Antibody variants against an EthD domain-containing protein

Our target is an EthD domain-containing protein, with this sequence: MFKFVVIYYRVDDEAALEEFYSSTHLPLLEQLPGLQRLEVSRVTSQPFGRSRFHLMIETYFSSEAALREALLSRPGLEMMDALRPWSENKLIAWFYADSFAEER

We start from this antibody Fv, its heavy chain (HC) and light chain (LC) each numbered sequentially: VH: QVQLVQSGAEVKKPGSSVKVSCKASGGSLNNLIISWVRQAPGQGLEYLGWILPKGGLIKYNEKFKGRVTITADKSTSTAYMELSSLRSEDTAVYYCARLFGTYDNGGEYIAYWGQGTMVTVSS VL: DVVMTQSPLSLPVTLGQPASISCRSSQSVLFLGVINLLYWFQQRPGQSPRRLIYKGSYRDSGVPDRFSGSGSGTDFTLKISRVEAEDVGVYYCMQGLQSPYTFGQGTKLEIK

In silico complex, binder last:
Amino acid sequence: MFKFVVIYYRVDDEAALEEFYSSTHLPLLEQLPGLQRLEVSRVTSQPFGRSRFHLMIETYFSSEAALREALLSRPGLEMMDALRPWSENKLIAWFYADSFAEER
Amino acid sequence: QVQLVQSGAEVKKPGSSVKVSCKASGGSLNNLIISWVRQAPGQGLEYLGWILPKGGLIKYNEKFKGRVTITADKSTSTAYMELSSLRSEDTAVYYCARLFGTYDNGGEYIAYWGQGTMVTVSS
Amino acid sequence: DVVMTQSPLSLPVTLGQPASISCRSSQSVLFLGVINLLYWFQQRPGQSPRRLIYKGSYRDSGVPDRFSGSGSGTDFTLKISRVEAEDVGVYYCMQGLQSPYTFGQGTKLEIK
Repeated sequence: MFKFVVIYYRVDDEAALEEFYSSTHLPLLEQLPGLQRLEVSRVTSQPFGRSRFHLMIETYFSSEAALREALLSRPGLEMMDALRPWSENKLIAWFYADSFAEER
Repeated sequence: QVQLVQSGAEVKKPGSSVKVSCKASGGSLNNLIISWVRQAPGQGLEYLGWILPKGGLIKYNEKFKGRVTITADKSTSTAYMELSSLRSEDTAVYYCARLFGTYDNGGEYIAYWGQGTMVTVSS
Repeated sequence: DVVMTQSPLSLPVTLGQPASISCRSSQSVLFLGVINLLYWFQQRPGQSPRRLIYKGSYRDSGVPDRFSGSGSGTDFTLKISRVEAEDVGVYYCMQGLQSPYTFGQGTKLEIK
């Protein structure tokens, strides 16, 4: 499976971040064509000190081609534009990953 | 539909400041990335910075760091650009613009430019 | 800063003939491996600029289909399949990948 991952860093106004995520980012994610799985993780803690991360969003697609089609769709283009200010202010990390799962 | 309406032309002396307004009408400014771009007479376009009022995010062109201040007032749907320590080379038309789409209800991906504000710096 | 270089800077064209404008960036404007953050604007004489093309190849609403954008990475082209009198003006490319966003020098399109 191929993933597109967005990680929000902690900010002073976490309520504004959560509002942006719930009212802007999430509705666009749910419209992505070919989206097979969506995982949302709120970071609770880390082993030492305070986590610099707040929220991790993982979106899963069947292939790199499927991910490309999703990002080039109208909701994909709108999502990337909405996220750009966060990226410009270094408030998110985002990347692709090739995902492998092993059952035990 | 949102329209961007800017304040009128200004004549300023060197060393003074100018504050240009950009009012969004027909919609909310809150979800718009408002960019500021200038054009000196007979010259090309130069980017100054942008603001996204939702989330309070602002980015400046480092060339203008310390001289440009971009703000917004959500209650009046108005963005502002203030340029201080004016010089003759700051004479230009100043535009506000929505150059990038953000999600808004219905999702239309439209760019808009304000009509421009001529700022003349002369002694 | 990412430098945007347009060619030609002056483009005289006969009405009804095609026109082509090149834009080259000093570094790739391909975002996340899939999205070209490259935009084309038209500025008619005495008017504010108007966006024609976003993200390399997508036409804005209300832009005639005789305008098309193509390219990827560092090399982009704006084409007008048949130039009309209303197409007179200056055309700018812009990169939206890295702040400060930067424009090409402009290409002045003239009839004849």

Every structure and binding outcome here is a computed prediction, and none has been measured.

Let's begin with HC W50K. If this replacement goes ahead, the starting design, our incumbent, is predicted to remain the better binder by far. The tryptophan, in CDR-H2, rests against target P85 and E88. With lysine, the antibody cannot be placed reliably on the target, so we have no new contacts to inspect. Perhaps a slender chain is a poor substitute for a broad, flat surface against this helix.

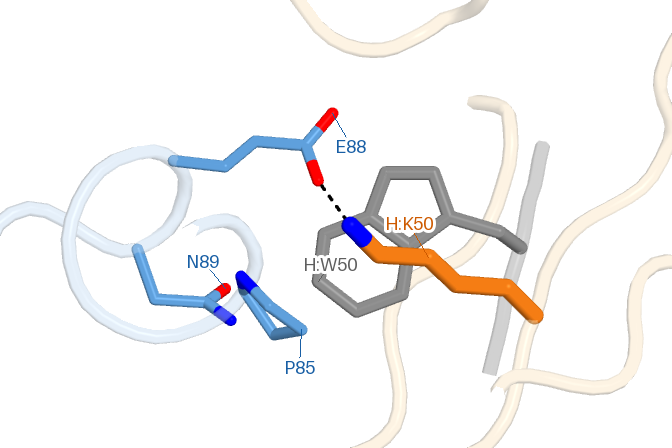
HC W50K is shown near target P85, E88 and N89, with the old side chain gray, the new one orange and target residues blue. The close-ups each come from a single predicted structure, whose polar contacts are dashed; the text follows the consensus of the predictions, so the two can differ.

The LC F31Y/Y58F mutant is expected to bind much as the incumbent does. In CDR-L1, LC Y31 keeps the phenylalanine's contacts with target M80 and W94 and adds a hydrogen bond to S87. In CDR-L2, LC F58 meets target L77, where tyrosine had no lasting partner. The extra contacts bring no clear advantage, so we keep the starting design.

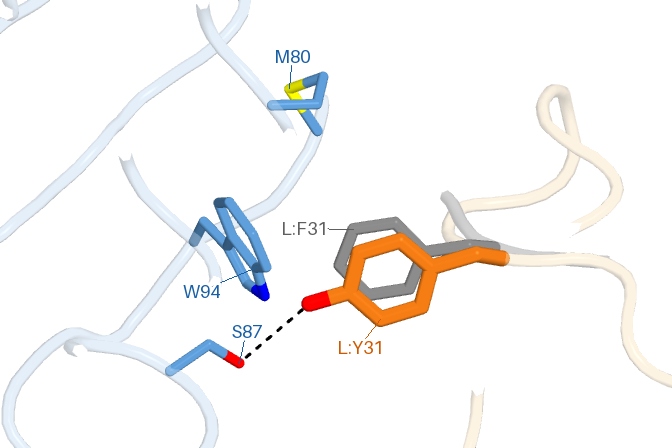
LC F31Y is shown with target M80, S87 and W94.

LC F31L/Y58F is a predicted gain for binding. LC F58 again lies against target L77, while LC L31 keeps target W94 and lets go of M80. This trial differs from the previous one only at LC 31, so leucine is preferred to tyrosine there, possibly because a smaller hydrophobic group fits more easily. We cannot divide the gain over the start between the replacements, and both go into the new incumbent.

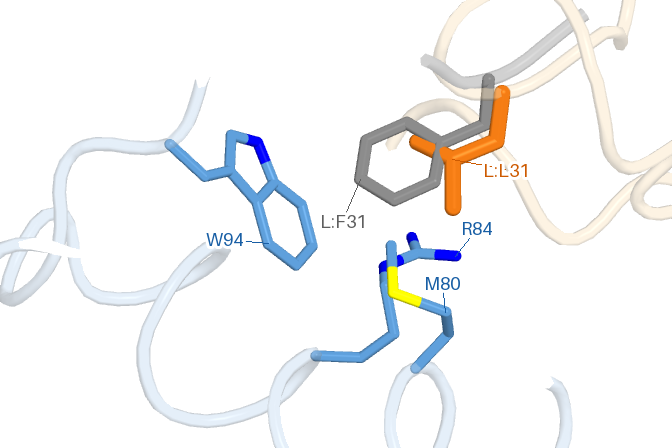
LC F31L is shown with target M80, R84 and W94.

Next, the HC Y109L variant is modelled as binding about as tightly as the incumbent. This CDR-H3 tyrosine touches target E78 and D81 and hydrogen-bonds to D81, whereas leucine makes no consistent contact. Those interactions seem dispensable, but with nothing gained, tyrosine stays.

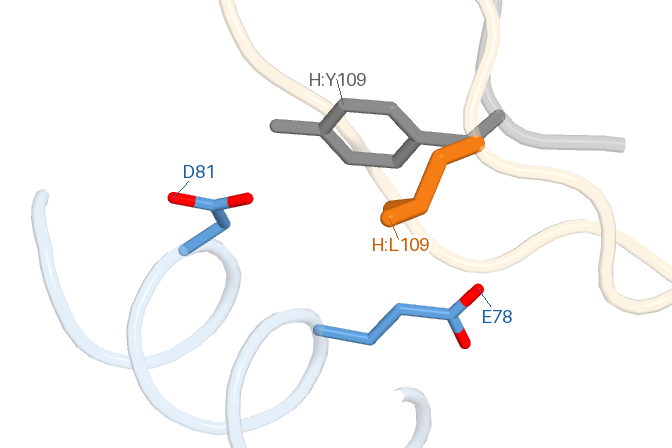
HC Y109L is shown with target E78 and D81.

If we make LC Y39M, the incumbent is predicted to be the better binder. The CDR-L1 tyrosine only grazes target D81, and methionine finds no stable partner. So small a change in contacts hardly explains the loss. The ring may help support the surrounding loops, and we keep it.

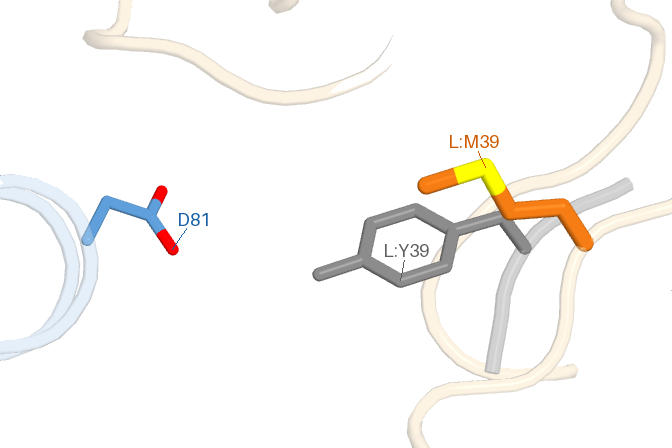
LC Y39M is shown with target D81.

The LC L97Q mutant is expected to bind less avidly than the incumbent. The CDR-L3 leucine brushes target R84 and E88, while glutamine holds neither. Elsewhere some contacts form, but HC Y109 leaves target D81 and LC L32 leaves target F4. The leucine may therefore matter indirectly, through how the antibody sits.

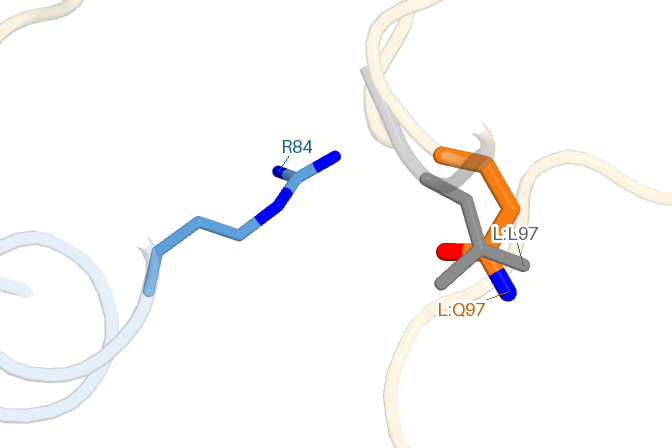
LC L97Q is shown with target R84.

LC L37W/Y101H is computed to be binding-neutral. In CDR-L1, a leucine that scarcely reaches target R84 becomes a tryptophan lying across M80, D81 and R84. In CDR-L3, histidine preserves the tyrosine's hydrogen bonds to target R84 and E88 but loses its close fit against E88. HC Y109 also parts from target D81. Gains and losses may cancel, and we carry neither replacement forward.

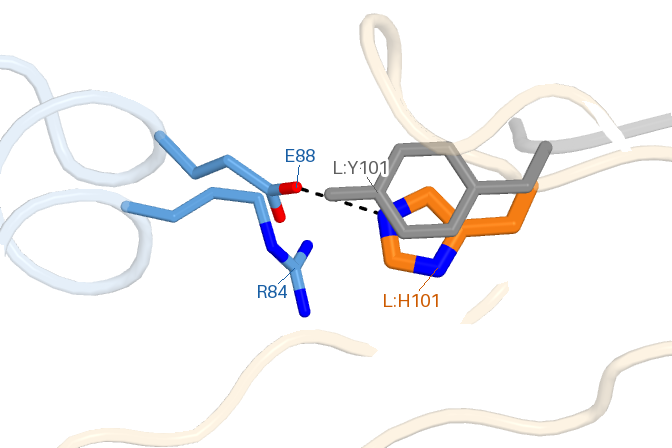
LC Y101H is shown with target R84 and E88.

Now take the LC L97V variant, which is predicted to bind less tightly than the incumbent. In place of leucine's glancing contacts, valine makes a backbone hydrogen bond to target R84. However, LC Y101 loses its own bond to that arginine, and LC F58 leaves target L77. With both a polar and a smaller hydrophobic replacement falling short, leucine's particular shape seems to count.

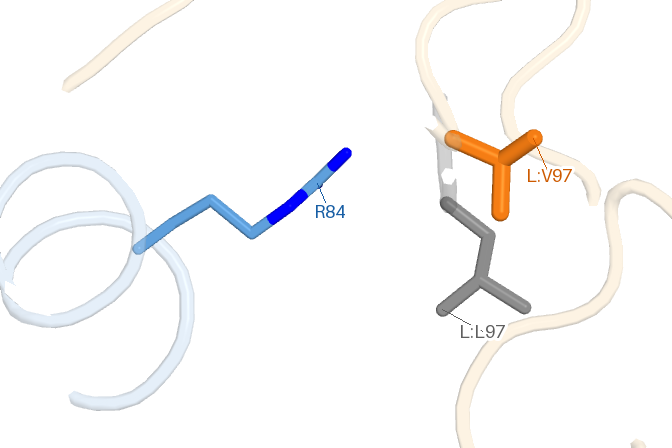
LC L97V is shown with target R84.

If LC L32M goes ahead, we expect it to match the incumbent as a binder. The CDR-L1 leucine nestles among target F4, M80, W94 and Y96, with a backbone hydrogen bond to Y96. Methionine keeps all of that and also reaches target F95. Either seems to suit this largely aromatic patch in the present design, so leucine stays.

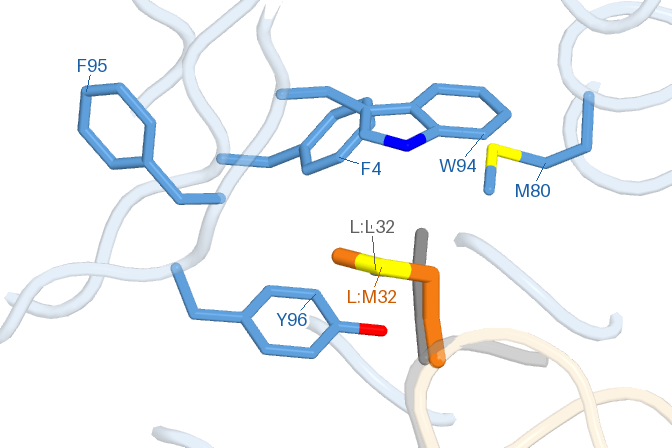
LC L32M is shown with target F4, M80, W94, F95 and Y96.

The LC L37K/F58Y mutant is predicted to bind far less avidly than the incumbent. Beforehand, LC L37 skims target R84 and LC F58 leans on target L77. Afterward, no dependable bound arrangement emerges. A lysine near that arginine could repel it, and tyrosine could forfeit the L77 contact, but this trial cannot apportion the blame.

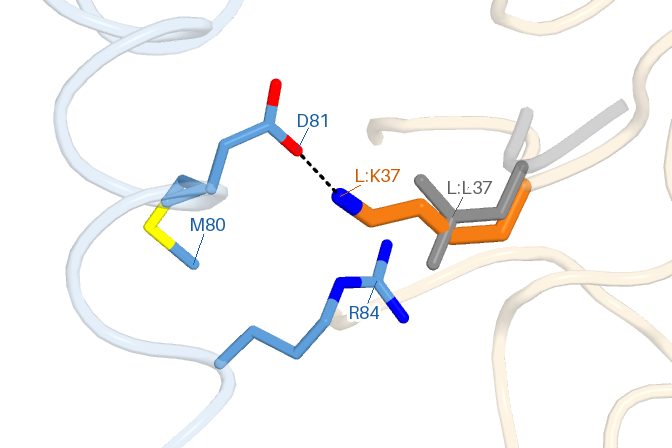
LC L37K is shown with target M80, D81 and R84.

HC G55Y is a computed gain for binding. Glycine, in CDR-H2, makes only faint contact with target A16. Tyrosine settles against target A16, F20 and W86 and hydrogen-bonds to E19, while neighbouring HC K54 gains a salt bridge to the same glutamate. A ring tipped with a hydroxyl plausibly suits this hydrophobic patch with its polar rim. The replacement joins the incumbent.

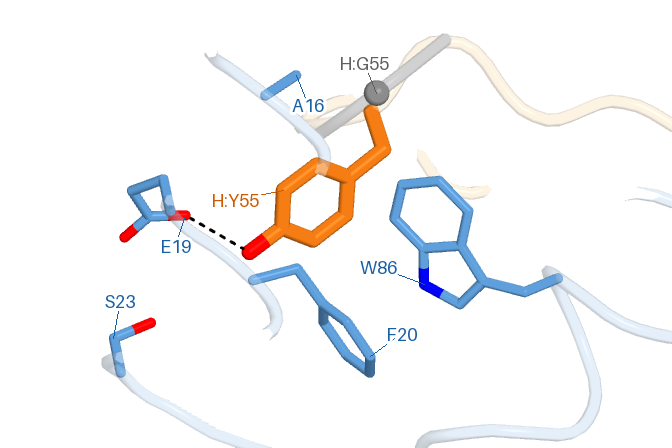
HC G55Y is shown with target A16, E19, F20, S23 and W86.

We return to LC L32M, and this variant is modelled as binding more tightly than the incumbent. Methionine retains target F4, W94 and Y96, including the backbone bond, and trades M80 for F95. LC L31 also picks up target R84. The same replacement was neutral before HC Y55 arrived, so that tyrosine may shift the fit in favour of a longer, flexible side chain. We carry methionine forward.

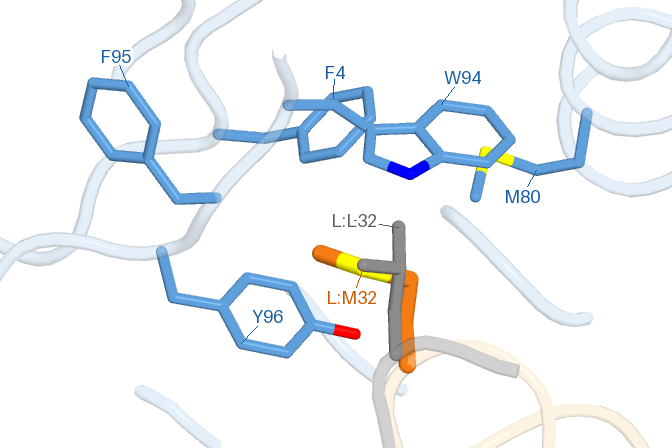
LC L32M is shown among target F4, M80, W94, F95 and Y96.

If we adopt HC Y55L/I58M, the incumbent is expected to be the stronger binder. HC L55 still meets target F20 and W86 but gives up A16 and the hydrogen bond to E19. HC 58, also in CDR-H2, bonds to target N89 through its backbone with either side chain. Farther off, LC Y101 loses its bond to target R84. The missing HC tyrosine is the likelier cause, though the replacements are not tested separately.

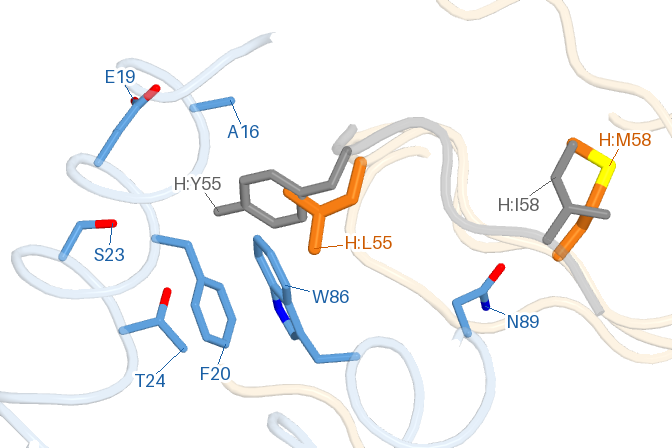
HC Y55L/I58M is shown with target residues including A16, E19, F20, W86 and N89.

The LC G33L mutant should, by prediction, bind about as well as the incumbent. This CDR-L1 position hydrogen-bonds to target R68 through its backbone, which leucine does too. The added side chain finds no partner, and LC Y101 loses its bond to target R84 without evident cost. Glycine stays.

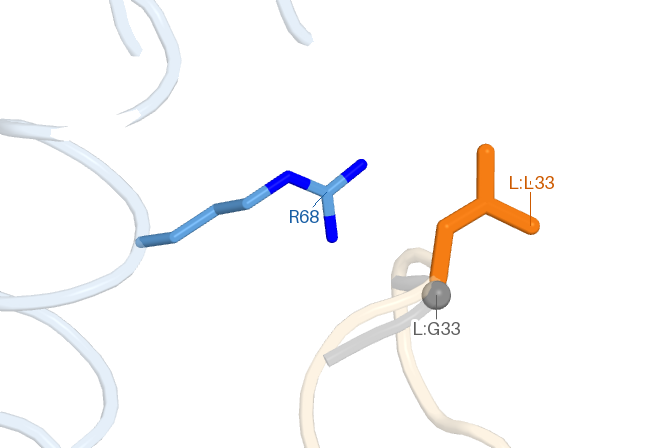
LC G33L is shown with target R68.

LC L37E is a predicted gain for binding. Where leucine hardly reaches target R84, glutamate forms a salt bridge with it. HC I33 and F100 also close against that arginine, and the HC G101 backbone bonds to target D81, although some other contacts lapse. The glutamate lies near the like charge of D81, but the attraction apparently outweighs that. This reading also fits the neutral variant containing tryptophan here and the much poorer one containing lysine. Glutamate enters the incumbent.

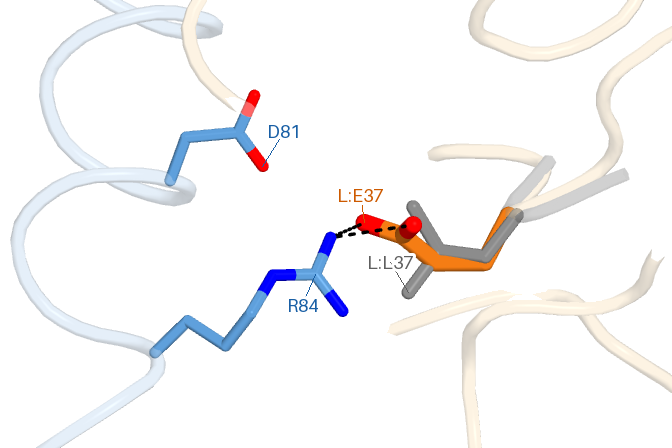
LC L37E is shown with target D81 and R84.

Consider the HC W50R variant, computed to bind about as tightly as the incumbent. Arginine keeps the contact with target P85, exchanges close packing at E88 for a salt bridge, and hydrogen-bonds to N89. Other contacts disappear, including the HC K59 bond to the target E88 backbone. Arginine's flat end may stand in for tryptophan as lysine could not, although that earlier trial used a different background. We keep tryptophan.

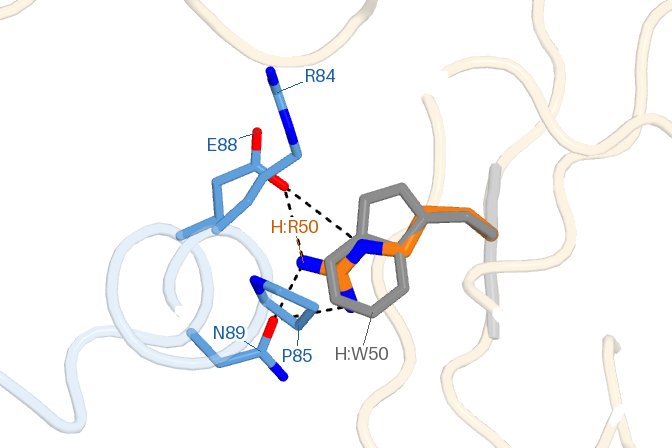
HC W50R is shown with target R84, P85, E88 and N89.

The best design overall carries HC G55Y and LC F31L/L32M/L37E/Y58F. Its interface is modelled with confidence, and it is predicted to bind far better than the start. Here is its sequence: VH: QVQLVQSGAEVKKPGSSVKVSCKASGGSLNNLIISWVRQAPGQGLEYLGWILPKYGLIKYNEKFKGRVTITADKSTSTAYMELSSLRSEDTAVYYCARLFGTYDNGGEYIAYWGQGTMVTVSS VL: DVVMTQSPLSLPVTLGQPASISCRSSQSVLLMGVINELYWFQQRPGQSPRRLIYKGSFRDSGVPDRFSGSGSGTDFTLKISRVEAEDVGVYYCMQGLQSPYTFGQGTKLEIK

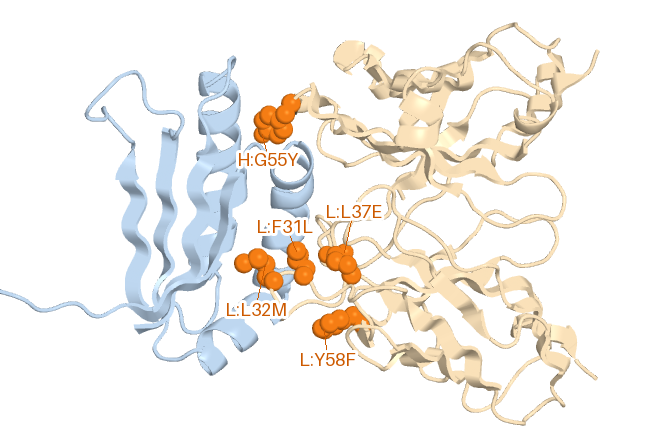
The whole final complex is shown with the target pale blue, the binder pale orange and side chains that differ from the start as orange spheres.

So what does this target want? Around its helical residues D81, R84, P85 and E88, the predictions favour matched charges and broad side chains. An acid at LC 37 pairs with target R84, LC K55 pairs with target D81, and LC Y101 hydrogen-bonds to target R84 and E88. Tryptophan at HC 50 covers target P85, with arginine an alternative in the final background.

Beyond that centre, the predictions favour hydrophobic coverage: tyrosine at HC 55 for target F20 and W86 and the nearby E19, leucine at LC 31 and methionine at LC 32 for the aromatic strand around target W94, and phenylalanine at LC 58 for target L77, though that replacement is never tested alone.

They also favour keeping LC Y39 and L97, however modest their contacts look, and avoiding lysine at HC 50 and probably at LC 37. Added bulk at LC 33 brings no predicted benefit, and extra contacts alone are an unreliable guide to which design comes out ahead.